# Fitting a nanobody around an OB-fold tyrosine

A tyrosine on a short loop between two strands is the landmark of this binding site. It belongs to the target, an Ssb-like OB-fold single-stranded DNA binding protein from the TACK group. The binder was a nanobody, and every structure and binding outcome here was predicted by computer, with nothing measured in an assay.

Target sequence: MYGQGKKPMKLNDLRPGMEHVNLRVKLVSLEEPREVETSYGITHVLVEGLVEDDSGKMGLTVWNERIEQLGRVKVGENVELKDCFVTSFKGVLSVNVGRDSEISTSDSANES

Starting nanobody: ELQLVESGGGLVQAGGSLTVSCAASGFTFSNYDMGWSRQAPGKERELVAGISTLDRTTYADTVKGRFTISRDNAKNTLYLQMNSLKPEDTAMYYCARVEPYPRFGTEDIYWGQGTQVTVSG

This is the structural model for those sequences.
Amino acid sequence: MYGQGKKPMKLNDLRPGMEHVNLRVKLVSLEEPREVETSYGITHVLVEGLVEDDSGKMGLTVWNERIEQLGRVKVGENVELKDCFVTSFKGVLSVNVGRDSEISTSDSANES
Amino acid sequence: ELQLVESGGGLVQAGGSLTVSCAASGFTFSNYDMGWSRQAPGKERELVAGISTLDRTTYADTVKGRFTISRDNAKNTLYLQMNSLKPEDTAMYYCARVEPYPRFGTEDIYWGQGTQVTVSG
């Protein structure tokens, strides 16, 4: 059972393919923005990072226009991730902040 | 559960038109890039067209100007409009969901069952 917009889950509760996931995590690291191109020739801009809570650590990917929300958070802060989706590659999970997702801090009242 | 179900294939005369569609379910359609690939008997599967979450499109050179990919996020449906069809377009056409893993330099592609398009003449 995953959190469907009610209460935050822990990273260790996440499973591949979960959607509409809400998390409260520490932002451990962020890499520089980069472009990637898929086999279908589609280009995305993304920022990769690492998050953690008391249950573990997990990769983070922030996609396209959602990267602008990173301007309101700092590495080392606790952040709220809303409406994310979980992907897996060879058992390695990643939390994705995509089209319908949101990333914010306890100071998130300054923007929507 | 994730499903991609193609339909709309059939037999069509060279020079004709056909639209194939893909009904998607079990995932948030709007969060994923989608595409069409095709496989003719005895040949490897090849890319036909792709469409991003922001409706940017790509096409294989062999279909540019003849085929149009589109998506309707409200209906969770992907389309491929094929015009000026040639016998060389005869293939099984597959809907694809693309799941990139940039950290690992790779991607997974989830395929539908396919719909057969046969162009005669």

Residues are numbered sequentially along each chain, without an antibody numbering scheme. That makes the target's tyrosine Y40, and in the starting model it was ringed by the nanobody's S37, L47, T58, A96 and V98. Each variant was built on the template, meaning the best design so far, and compared with it. All swaps were in the nanobody.

## CDR3 beside the tyrosine loop

V98->Q replaced a CDR3 valine that rested against the target's T38 and Y40. In this variant, the predicted bond with the target was weaker than in the template, so valine stayed. Glutamine kept the T38 contact but lost Y40, suggesting that the aromatic ring prefers a nonpolar neighbor here.

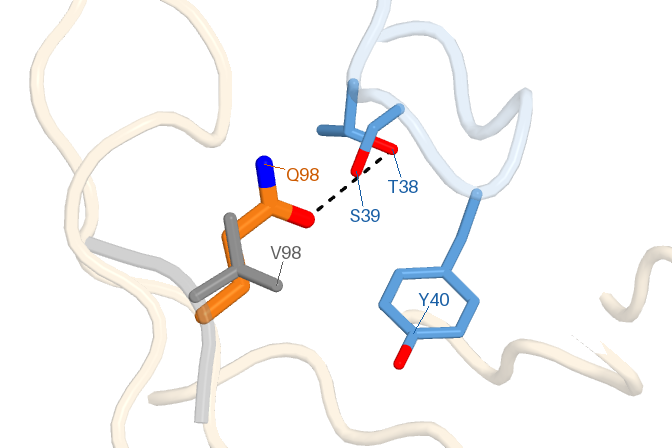
V98->Q beside target T38, S39 and Y40, with the old side chain gray, the new one orange and target residues blue. These views use one predicted model apiece and draw its polar contacts as dashes; some don't hold up in repeat predictions, and the text doesn't count them.

E107->D shortened a CDR3 glutamate that touched the target's S39 and hydrogen-bonded to its backbone and side chain. With this swap, the binder was expected to hold the target about as before, and the template was unchanged. Aspartate made the same bonds, so either acid apparently had enough reach.

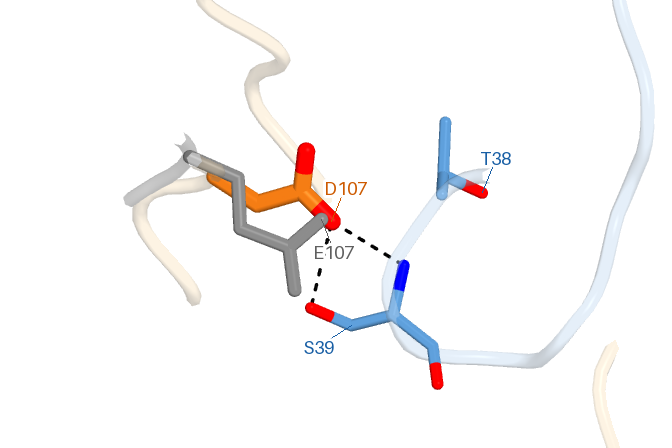
E107->D with target T38 and S39.

## Along CDR2

L54->D put an acid in place of a leucine that had no lasting contact with the target. The binder with this swap was predicted to outbind the template, and took its place. Aspartate made no lasting contact either, so the contacts do not explain the gain.

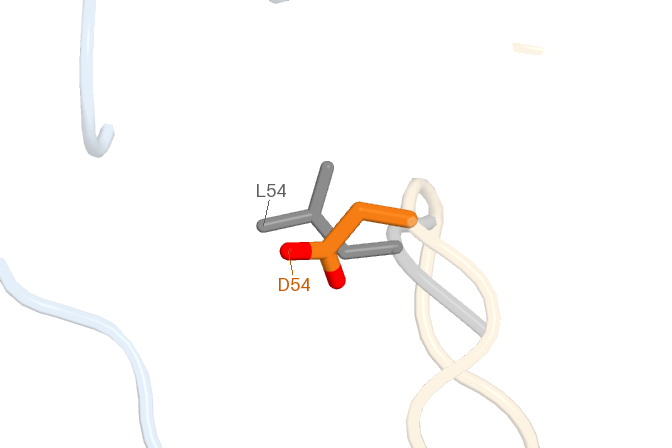
L54->D, with no target residue near enough to be drawn.

T58->V changed a threonine that hydrogen-bonded to the backbone of target Y40 and lay against G41. For this variant, the computed strength of binding shrank, and the swap was dropped. Valine touched the target's G41 and I42, but had no hydroxyl for the hydrogen bond. The added packing probably could not repay that loss.

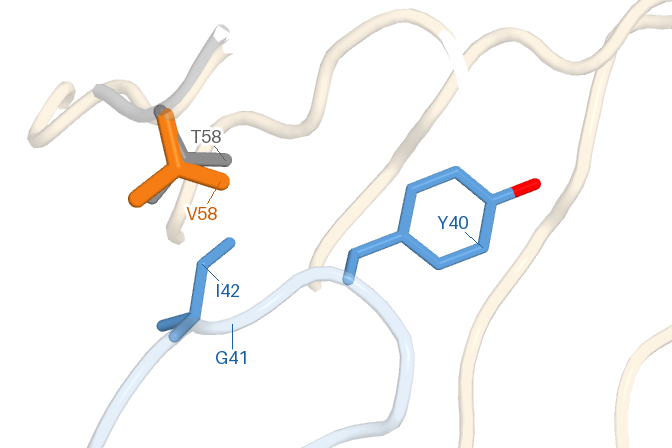
T58->V with target Y40, G41 and I42.

## CDR3 and CDR1 against the strands

R103->N replaced a CDR3 arginine whose backbone hydrogen-bonded to the target's E48. The swap made predicted binding weaker and was set aside. Asparagine lost that bond and met target F89, while the neighboring binder residue F104 came away from target F89 and V92. Arginine may have helped keep this stretch of loop in position.

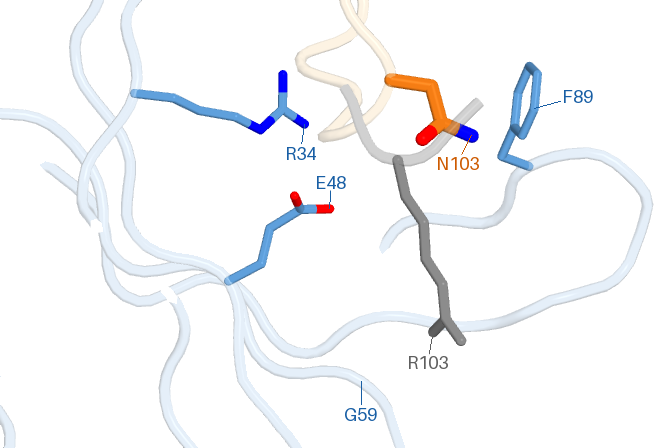
R103->N with target R34, E48, G59 and F89.

Y32->F and D33->Y came together in CDR1. The original tyrosine leaned on target F85, while the aspartate touched target I42 and H44 and hydrogen-bonded to the histidine. The thing to know about this pair is that it greatly weakened the modelled interaction, and neither swap was kept. The variant could not be placed reliably on the target. Trading a small hydrogen-bonding acid for a bulky ring is a plausible cause, but neither swap was tested alone.

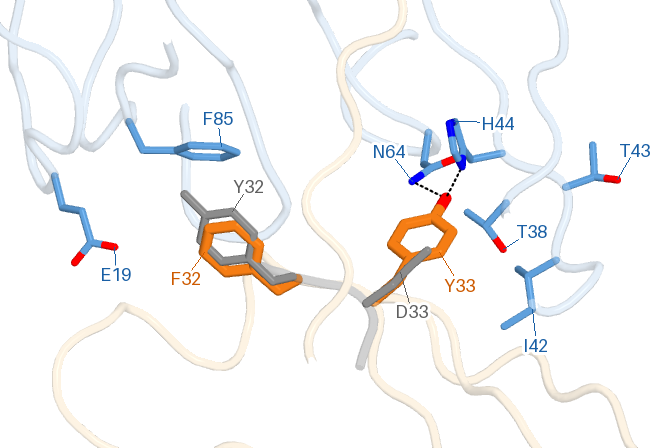
Y32->F and D33->Y amid target residues including I42, H44 and F85.

## The base of CDR2

G50->K added a long, charged side chain where glycine had only grazed the target's Y40 and I42. In this variant, the predicted bond was far weaker than in the template, and glycine remained. No trustworthy binding arrangement emerged. Lysine may have crowded the site while burying a charge beside largely nonpolar side chains.

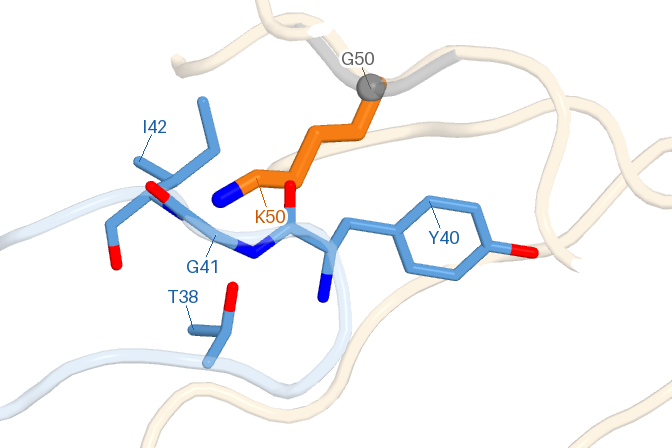
G50->K laid onto the earlier design's pose, with target T38, Y40, G41 and I42.

## The middle of CDR3

Y101->P removed a tyrosine that lay against the target's S88 and F89 and hydrogen-bonded to the S88 backbone. With this swap, the binder was expected to hold the target less avidly, so the template stood. Proline touched target V36 and W63 instead, and the binder's P102 left target L46 and W63 for F89. A third consecutive proline probably reshaped the loop.

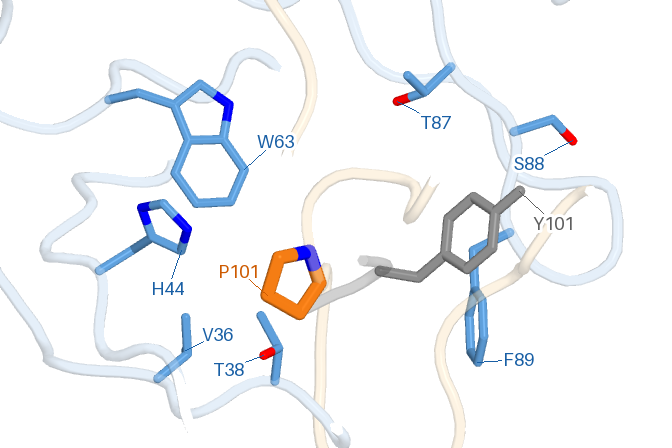
Y101->P amid target residues including V36, W63, S88 and F89.

P102->A changed the proline that sat against target L46 and W63 and bonded through its backbone to target R34. This binder underperformed the template in the prediction and was discarded. Alanine found no stable contact, and the binder's Y101 and R103 lost their hydrogen bonds to target S88 and E48. The rigid ring likely both supplied packing and positioned its neighbors.

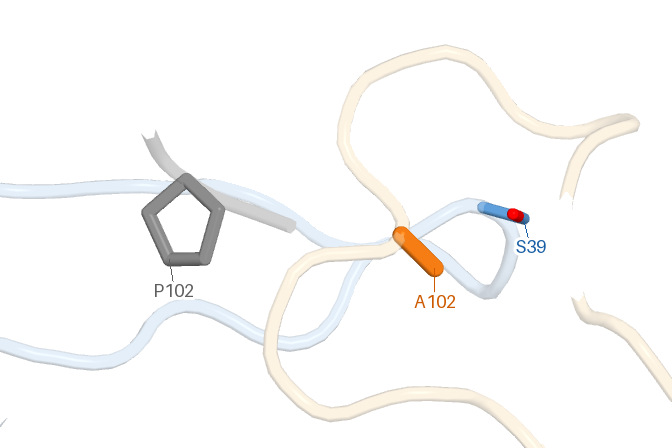
P102->A near target S39, with the old binder laid onto the new pose.

## Around the target's H44

S52->T added a methyl group to a CDR2 serine that touched target I42. For this variant, the predicted strength of binding shrank sharply, and serine stayed. Threonine reached both I42 and H44 on the target, while the binder's T58 lost touch with target G41. A branched side chain may have nudged CDR2, though such modest changes hardly explain so large a drop.

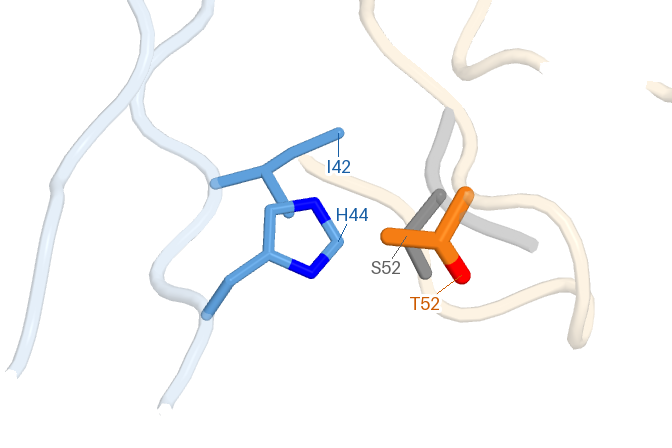
S52->T with target I42 and H44.

P100->L replaced a CDR3 proline that rested on target W63. The swap made computed binding stronger and was carried forward. Leucine kept W63 and also reached the target's T38 and H44. Its longer nonpolar side chain probably filled that space well enough to outweigh a lost hydrogen bond between binder Y101 and target S88.

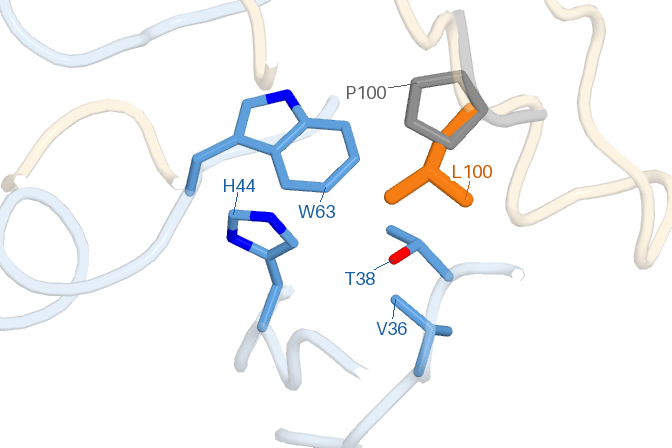
P100->L with target V36, T38, H44 and W63.

## The CDR1 edge and the pocket around target Y40

F27->D and V98->I were made together. The CDR1 phenylalanine had just brushed target E19, and the CDR3 valine lay against target T38 and Y40. The pair strengthened the predicted interaction, and both swaps entered the template.

Isoleucine kept valine's partners, perhaps with a snugger fit. The binder's D27 and T28 both pressed against target E19, although this brought two negative charges close together, which is normally unfavorable. Neither swap can be credited alone.

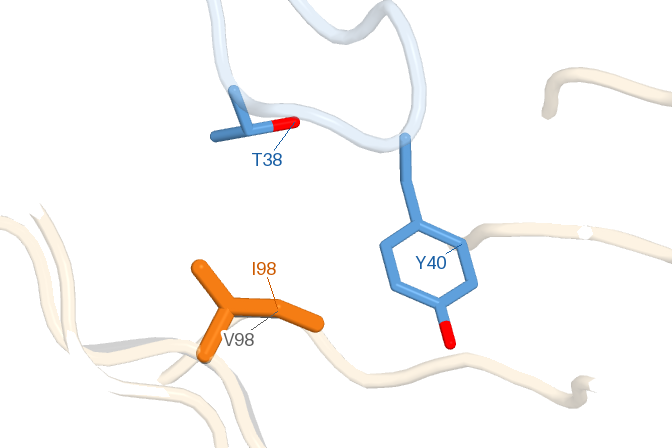
V98->I with target T38 and Y40.

I98->L moved the branch point of the side chain now touching target T38 and Y40. In this variant, the modelled bond was about as strong as in the template, which kept isoleucine. Leucine met the same two residues. Taken with the earlier glutamine, this suggested that nonpolar character mattered more here than the exact branching.

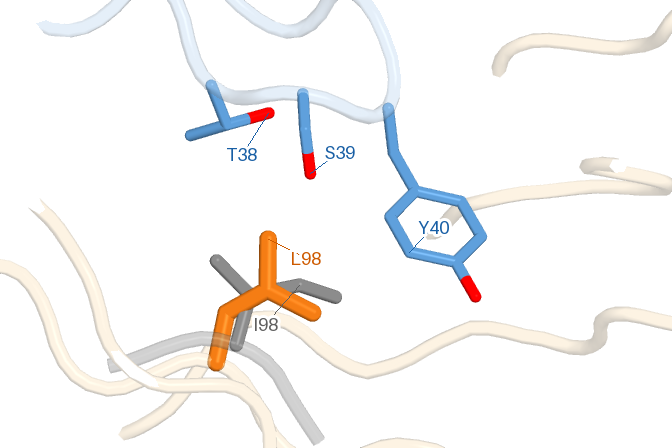
I98->L with target T38, S39 and Y40.

A96->L enlarged an alanine at the base of CDR3 that touched target Y40. With this swap, the binder was expected to hold the target far less avidly, and alanine was retained. Leucine still met Y40, but the hydrogen bond from binder S37 to that tyrosine disappeared. So did a bond from binder S30 to target D100 and the packing of binder E107 against target S39. The extra bulk probably unseated the tyrosine.

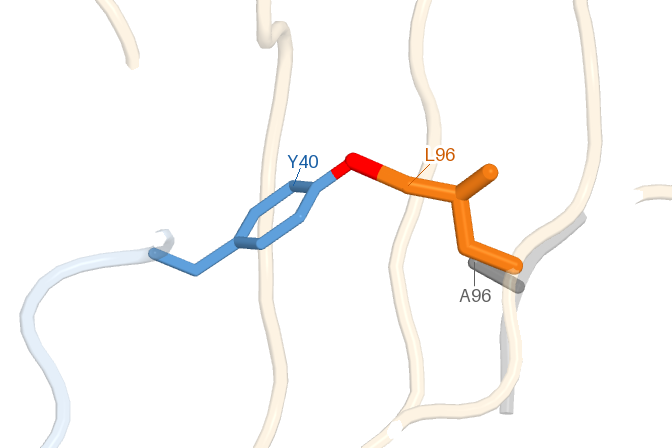
A96->L with target Y40.

G50->W placed a large aromatic ring at the CDR2 glycine that skimmed target Y40 and I42. This binder was predicted to underperform the template and was not kept. Tryptophan did lie against Y40, but the tyrosine traded its hydrogen bond with binder S37 for one with binder D33, and contacts with target G41 and I42 were lost. As with lysine, there seemed to be too little room, though a neutral ring was apparently easier to accommodate.

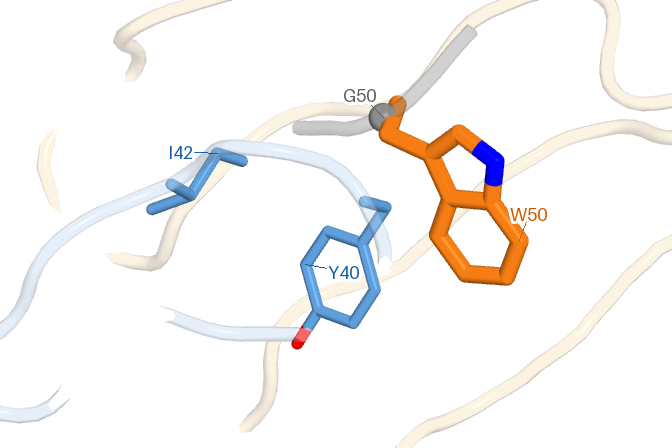
G50->W with target Y40 and I42.

## CDR3 around the target's F89

E99->Q and F104->M altered a glutamate that touched target T87 and a phenylalanine that rested on target F89 and V92. Together they made predicted binding weaker, and the template held. Both new side chains kept the old partners, so the contacts offer no explanation. The lost charge, the lost aromatic ring or both could have mattered.

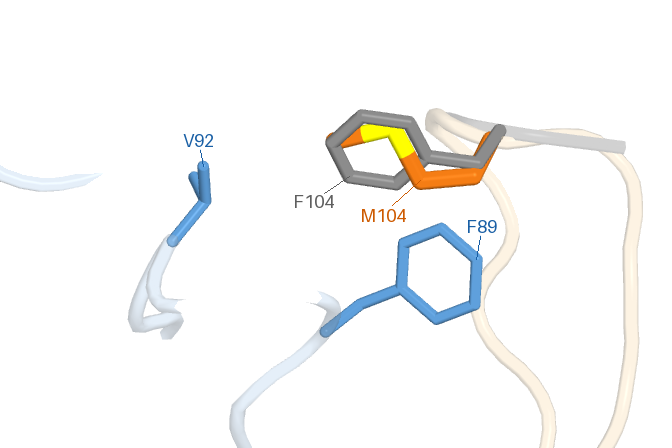
F104->M with target F89 and V92.

## The whole interface

The best design carried F27->D, L54->D, V98->I and P100->L. It was predicted to bind far better than the starting nanobody, and its interface was modelled with confidence.

Final nanobody: ELQLVESGGGLVQAGGSLTVSCAASGDTFSNYDMGWSRQAPGKERELVAGISTDDRTTYADTVKGRFTISRDNAKNTLYLQMNSLKPEDTAMYYCARIELYPRFGTEDIYWGQGTQVTVSG

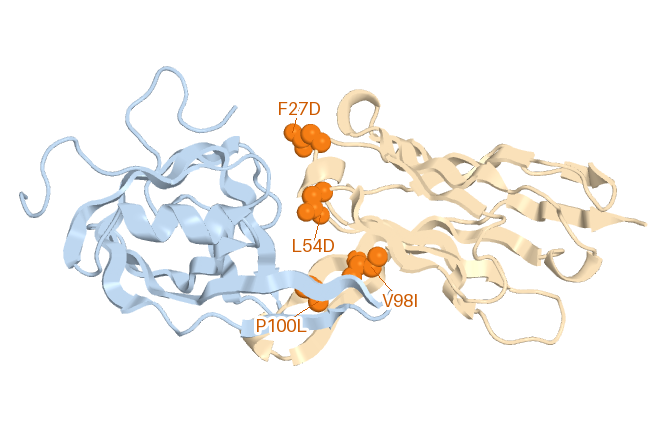
The final complex, with the target pale blue, the binder pale orange and side chains that differ from the start as orange spheres.

The predictions favored a close-fitting pocket for the target's Y40. On the binder, that meant small residues at G50 and A96, hydrogen-bonding hydroxyls at S37 and T58, and isoleucine or leucine at 98. Next to the pocket, the binder's compact D33 and S52 covered the target's I42 and H44.

Across the strands, the predictions favored nonpolar and aromatic side chains in CDR3: L100 reaching target T38, H44 and W63, P102 against target L46 and W63, and Y101 and F104 around target F89. They also favored keeping the binder's R103 by target E48, and accepted either acid at 107 by target S39.

The binder changes to avoid, by the same predictions, were added bulk at 50, 52 or 96, a polar amide at 98, loss of the hydroxyl at 58, and the paired swaps tried at 32 and 33 or at 99 and 104. Proline had to be judged position by position: it was favored at 102, but leucine was preferred at 100 and tyrosine at 101.